The target is mannose-6-phosphate isomerase, type 2, from Bacteroidota, possibly a single domain of it.

Target sequence: MFNTLKQDSTKSEIFSQIEFQLKEFHLEIIALDQNRPWGGFFVIEPNQIESFTSIFFEKEILDLSGSSSFSPKILLVAPFQKLSWQYHYRRYELWNLIAGNASYCRSYTDEENEPINMIQGEVIKLAQRERHRLIGLDNWGIIAEIWVHIDPKKPSDEEDIVRLKDEYSRKSPEKKLIS

Starting minibinder: GLSLFEKMAILYGAAFDVLGVNPAELPVPRAERRRVRRELRAARDPAEIRRAARESFGAWERALRRDRRRRGLPVRISPDARDRFLRLVDARLQ

Here is the predicted structure of the unmutated complex.
Amino acid sequence: MFNTLKQDSTKSEIFSQIEFQLKEFHLEIIALDQNRPWGGFFVIEPNQIESFTSIFFEKEILDLSGSSSFSPKILLVAPFQKLSWQYHYRRYELWNLIAGNASYCRSYTDEENEPINMIQGEVIKLAQRERHRLIGLDNWGIIAEIWVHIDPKKPSDEEDIVRLKDEYSRKSPEKKLIS
Amino acid sequence: GLSLFEKMAILYGAAFDVLGVNPAELPVPRAERRRVRRELRAARDPAEIRRAARESFGAWERALRRDRRRRGLPVRISPDARDRFLRLVDARLQ
């Protein structure tokens, strides 16, 4: 994946390429969103969490033995775009850069710290209520993401988000439409 | 050069066509899984990738046989499965 992400690829081309590779892994795509201003994502079938983790992380990184609940995703961040500065109440997240490049910010406070470059294979664990944002660099970034729900009876969702966004933006306006 | 995950996609697709199962679902022991993935990551040219693919397929075939026996299922792997797999990998690398 690292060498197939061309810097000038369109969103449509990158989404098609990643979709093809997900199908080669026989991972079921149950939803996708190409319309985010920063890029988009694929949602993978949750009952394939064991296969997803085996492919993009290490199988042992999650405790799959209990009643735990997980939501596997692939994030695509476009060059020079940023996700919101955000946190969640009902989940924590695992990130692994699987292609291209990206950086991220993290903090236990609302203050946005300096970005940290992601390194492929170095798993990032973003705790419950930890502030974070994913940042595109000079190429597309492809990130494997697992939502780990704190309480399976009250799973996290897209509405479980606090966006601090413009309060800490260093490039106003930072949100751009998807190119 | 192909990235690790591009090489993995080629191998996983080819293995599914031959074995009828997703290799990600096979219970490959941790040490063996790490070894074959390290070898695949290091493989640069088609010949190196083919050798790494053979090692990965061996791990998957052994895991499939163990899993089928553990579950009381018939072990139904064609004698030519490895050769068919390698031909598919070669074709996808061209």

Every structure and binding effect here is computed, and none has been measured.

How would you describe the impact of the binder mutations Phe5→Tyr, Ala24→Ser and Arg33→Ala? Strongly negative, the prediction says. In the binder's first helix, Tyr5 keeps the old contacts with target Phe56 and Ile98 and adds a hydrogen bond to Asn96. Ser24, in a loop, adds one to target Ser51. But in the second helix, Ala33 gives up the salt bridge to target Glu60, and neighboring Arg34 loses its bridge to Glu58. The lost charge pairs may outweigh the new bonds, though no mutation is tested alone.

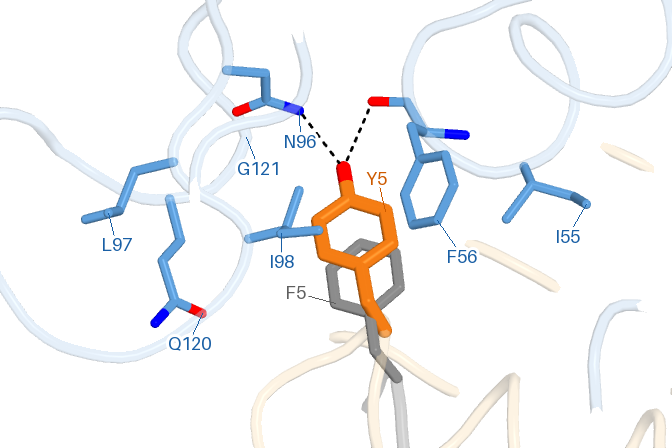
Phe5→Tyr near target Phe56, Asn96 and Ile98, with the old side chain gray, the new one orange and the target blue. In every panel, a dashed line is a polar contact in that particular model; the text follows the consensus of the predictions, so the two can differ.

Does Phe5→Leu raise binding? It does, by prediction. Where phenylalanine rested on target Phe56 and Ile98, leucine nestles among Gln21, Phe25, Ile98 and Ala99. Its branched side chain seems to fit this largely hydrophobic patch well, and the candidate becomes the current lead.

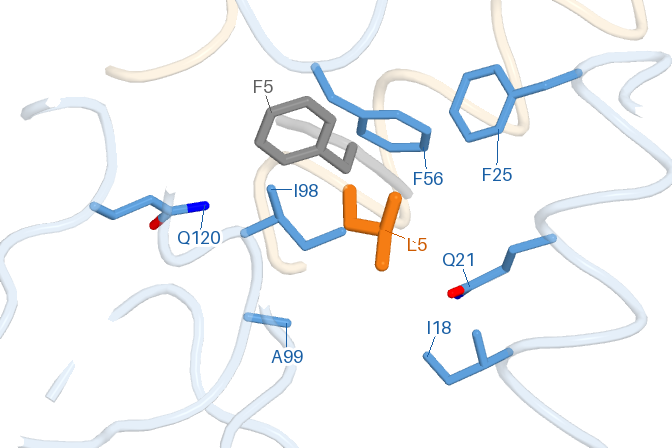
Phe5→Leu among target Gln21, Phe25, Ile98 and Ala99.

Judge the candidate with Leu5→Trp and Gly13→Arg: does binding drop? No, predicted binding climbs. Trp5 lies against target Ile55, Phe56 and Ile98, and hydrogen-bonds to the backbone of Ile55. Farther along the first helix, Arg13 leans on target Glu24, which glycine only grazed. Binder Leu2 also picks up target Phe2, and binder Arg37 bonds to the backbone of Phe57. Both mutations carry forward in the new lead.

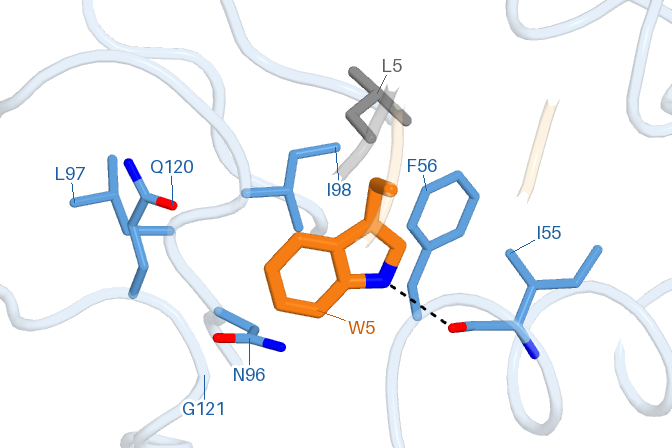
Leu5→Trp beside target Ile55, Phe56 and Ile98.

Can you tell whether Trp5→Leu damages the interface? Yes, binding likely suffers badly. The hydrogen bond to target Ile55 disappears, and leucine meets Phe2, Phe56 and Ile98 without regaining its earlier place by Gln21 and Ala99. Binder Leu2, Ala9 and Tyr12 lose contacts too. Only Arg13 separates this candidate from the earlier leucine lead, so how leucine sits appears to depend on the surrounding sequence.

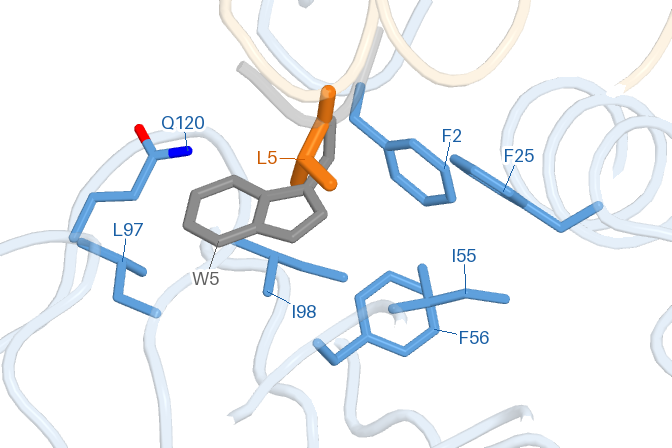
Trp5→Leu near target Phe2, Phe56 and Ile98.

What is the impact of Ala9→Lys, Phe16→Asn and Arg92→Phe? Very negative, most likely. The candidate has no reliable bound structure, so only the old contacts can guide us. In the first helix, Ala9 sat against target Glu24 and Phe25, and Phe16 against His26, while Arg92 in the fourth helix paired with Glu24. Crowding by lysine, the missing ring or the lost charge could each be responsible.

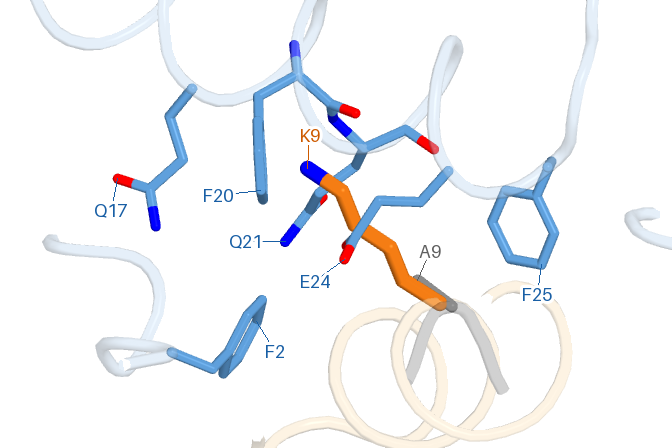
Ala9→Lys, overlaid on the earlier design's pose, near target Gln21, Glu24 and Phe25.

Does Ile49→Phe raise binding? It doesn't; predicted binding is about flat. Neither side chain at this third-helix position holds a lasting contact with the target, so the ring has little to offer. Binder Arg37 gains some packing against target Ile55, but the lead stays unchanged.

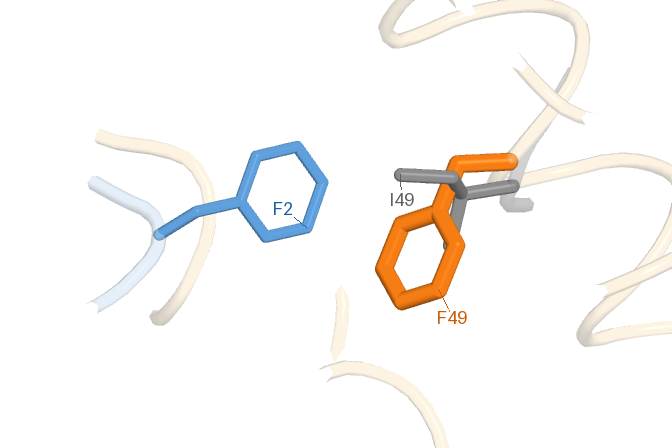
Ile49→Phe with target Phe2.

Judge Leu2→His with Arg30→Lys: does binding drop? Yes, it is predicted to drop sharply. Near the binder's N-terminus, leucine touched only target Phe2, whereas histidine reaches Met1, Phe2 and Asn3 and makes backbone hydrogen bonds. In the second helix, Lys30 still touches target Glu60 but loses the salt bridge. Arginine's broad charged tip may suit that glutamate better, although histidine could share the blame.

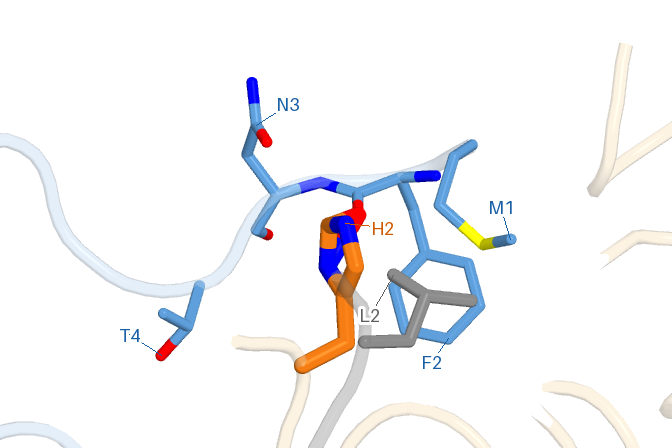
Leu2→His beside target Met1, Phe2 and Asn3.

Do Trp5→Leu, Asn22→Leu and Leu26→Glu damage the interface? Yes, binding likely suffers heavily. No convincing complex emerges. Besides removing the tryptophan, already costly alone, this candidate alters the loop after the first helix. There Asn22 hydrogen-bonded to the backbone of target Phe25, which a leucine side chain cannot do, and Leu26 brushed Lys59. Their share of the loss is unclear.

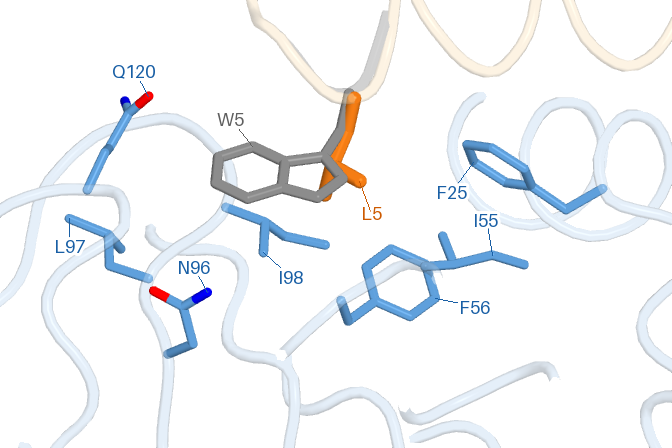
Trp5→Leu, overlaid on the earlier design's pose, near target Ile55, Phe56 and Ile98.

How would you describe the effect of Leu2→Phe and Arg13→Leu? Strongly negative, in the prediction. The binder can no longer be placed with confidence. Leu2 had rested on target Phe2, and Arg13 on Glu24. A greasy leucine is plausibly a poor neighbor for that acid, but the bulkier ring at position 2 may matter too.

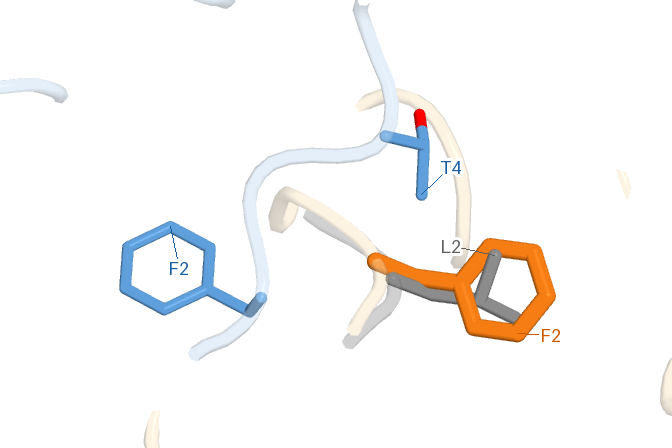
Leu2→Phe near target Phe2 and Thr4.

Do Leu2→Asn, Arg33→His and Arg37→Val raise binding? They don't; they are predicted to lower it greatly. The bound arrangement is uncertain. In the lead, Leu2 met target Phe2, Arg33 paired with Glu60, and Arg37 hydrogen-bonded to the backbones of Ser54, Ile55 and Phe57. Histidine is shorter and usually neutral, and valine's side chain donates no hydrogen bonds, so the second helix probably loses much of its grip.

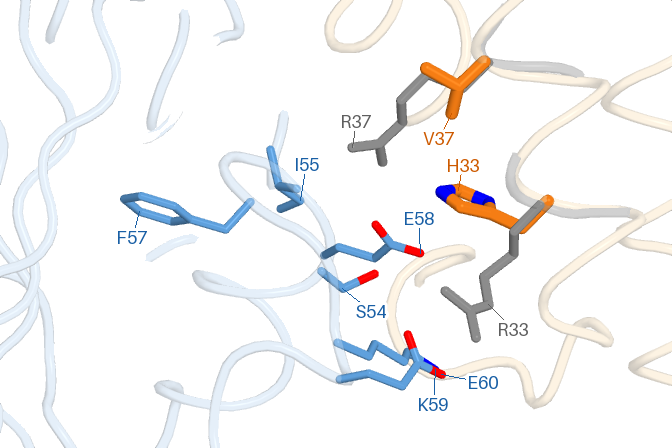
Arg33→His and Arg37→Val, overlaid on the earlier design's pose, near target Ser54, Ile55, Phe57 and Glu60.

Judge Asp45→Thr: does binding drop? No, computed binding holds roughly steady. This binder loop position has no persistent target contact with either residue, which may be why removing the charge matters little. The mutation is not kept.

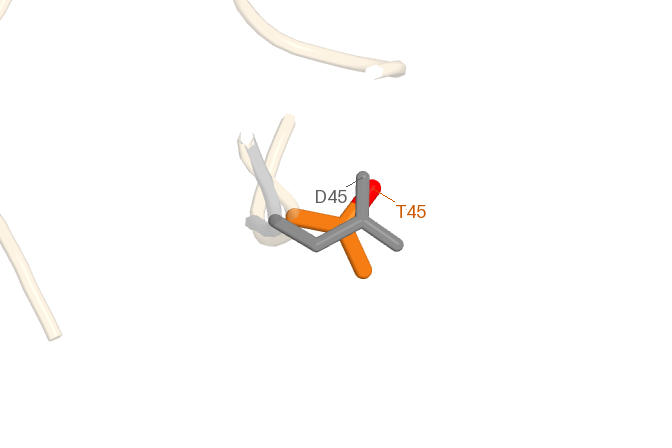
Asp45→Thr, with no target residue close enough to draw.

Can you tell whether Glu6→Asp and Arg92→Lys damage the interface? Yes, binding likely suffers. In the first helix, Asp6 keeps glutamate's contact with target Phe2, adds Asn3 and hydrogen-bonds to Gln21. Lys92, however, loses the salt bridge to target Glu24, and binder Leu2 slips off Phe2. Binder Arg13 now pairs with Glu24, apparently without making up the difference. As at position 30, lysine fails to reproduce an arginine's bridge.

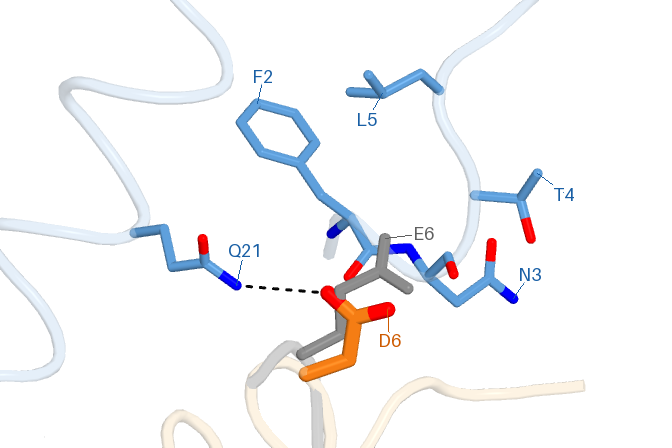
Glu6→Asp near target Phe2, Asn3 and Gln21.

What is the impact of Ser56→Ala? Negative, most likely. This third-helix binder residue has no stable target contact before or after. Binder Leu2 does lose touch with target Phe2, but the contacts don't explain how the effect arises.

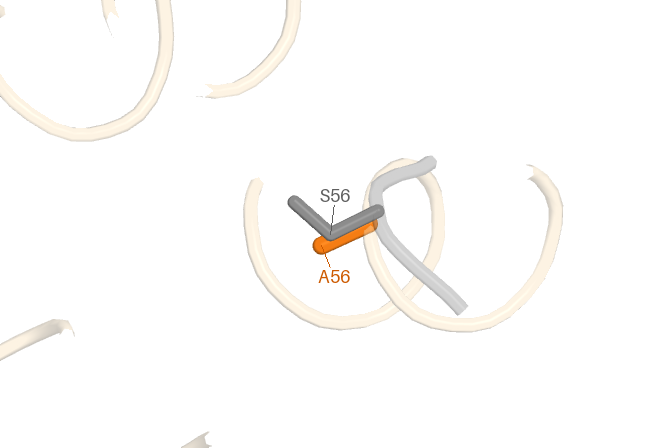
Ser56→Ala, with no target residue near enough to show.

Do Met8→Tyr and Tyr12→Val raise binding? They don't; predicted binding falls steeply. No dependable complex forms in the model. Met8 and Tyr12 lie a turn apart on the first helix, and both pressed against target Phe25 and Ile55. A rigid ring may crowd the first site, while the short valine may leave a gap at the second.

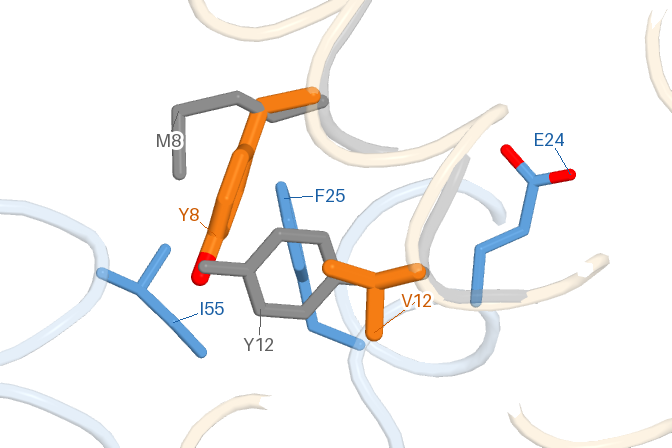
Met8→Tyr and Tyr12→Val, overlaid on the earlier design's pose, near target Phe25 and Ile55.

Judge Met8→Lys: does binding drop? Yes, the predicted drop is large. This mutation alone leaves the binder without a credible placement. Lysine is long and flexible like methionine, but would bring a charge against target Phe25 and Ile55. Together with the tyrosine candidate, this suggests that position 8 needs a side chain both nonpolar and pliable.

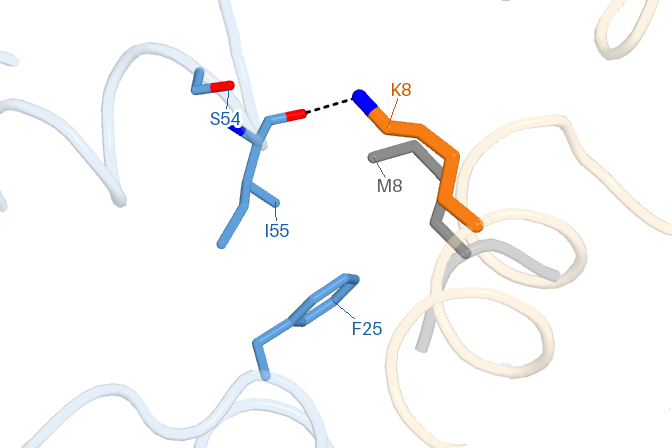
Met8→Lys beside target Phe25, Ser54 and Ile55.

Do Trp5→Leu, Lys7→Leu and Glu25→Arg damage the interface? No, they likely benefit binding. The binder shifts, and Leu5 trades tryptophan's hold on target Ile55 for a seat among Gln21, Phe25, Phe56, Ile98 and Ala99. Binder Ala24 gains a backbone hydrogen bond to target Ser54, while Arg37 loses its bonds to Ser54 and Phe57.

The other mutations do little directly. Position 7, in the first helix, stays off the target, and Arg25, in the loop, only skims target Ser51 and Lys59, much as glutamate skimmed Ser51. Yet Trp5→Leu alone was predicted to be very harmful, so one or both presumably help leucine settle. All three carry forward in the new lead.

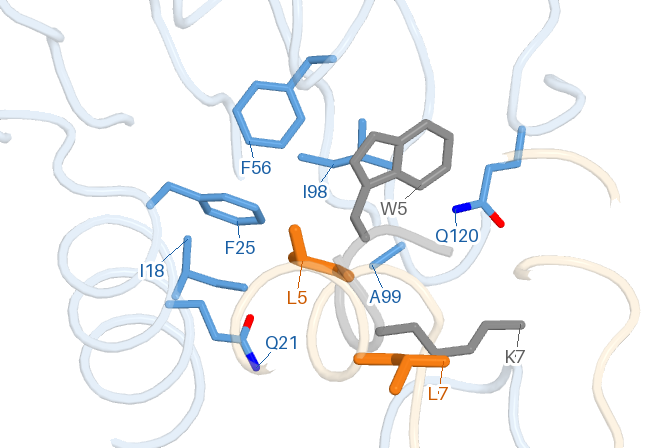
Trp5→Leu and Lys7→Leu, with target Gln21, Phe25, Phe56, Ile98 and Ala99.

How would you describe the impact of Leu2→Trp, Leu5→Ile and Glu6→Lys? Very negative, most likely. The prediction yields no trustworthy complex. In the lead, Leu2 made a backbone hydrogen bond with target Asn3, Leu5 occupied the hydrophobic patch, and Glu6 hydrogen-bonded to Gln17. Isoleucine branches closer to the backbone and may fit the patch poorly, but the added bulk and reversed charge are suspects too.

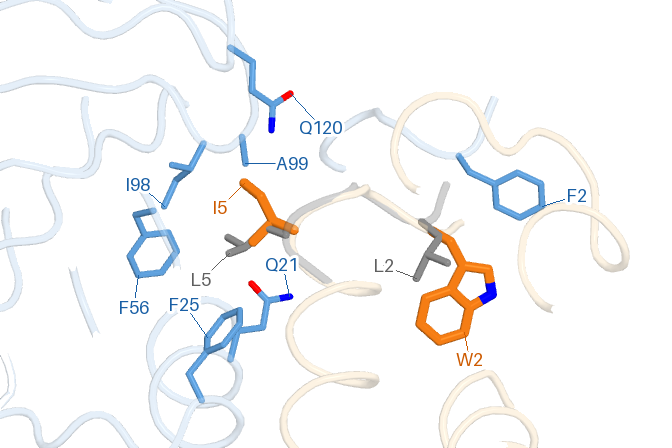
Leu5→Ile and Leu2→Trp, overlaid on the earlier design's pose, near target Phe2, Phe25, Phe56 and Ile98.

The best design overall therefore differs from the start by Phe5→Leu, Lys7→Leu, Gly13→Arg and Glu25→Arg. It is predicted to bind far better, with a confidently modelled interface.

Final sequence: GLSLLELMAILYRAAFDVLGVNPARLPVPRAERRRVRRELRAARDPAEIRRAARESFGAWERALRRDRRRRGLPVRISPDARDRFLRLVDARLQ

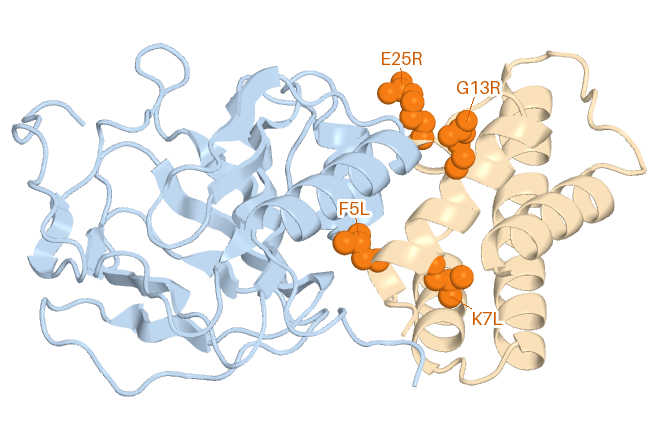
The final complex, with the target pale blue, the binder pale orange and the side chains that differ from the start as orange spheres.

For this target, the predictions favor a helix with a hydrophobic face laid over Phe25, Ile55, Phe56 and Ile98. Binder position 5 does best as leucine reaching toward target Gln21 and Ala99, in a design that also has Leu7 and Arg25. Tryptophan was preferred without those two. Flexible, nonpolar Met8 has the most direct support, and small Ala9 and aromatic Tyr12 and Phe16 complete the face.

Around that face, the predictions favor arginines: binder positions 13 and 92 for target Glu24, positions 30, 33 and 34 for Glu58 and Glu60, and position 37 for the backbone of Ile55. They argue against a charge at position 8, and against shortening those arginines or replacing Leu2, though these last two lessons rest on combined mutations. Extra hydrogen bonds did not rescue candidates that lost salt bridges. Positions away from the interface also deserve care, since changes at 45 and 49 were about neutral but Ser56→Ala lowered predicted binding.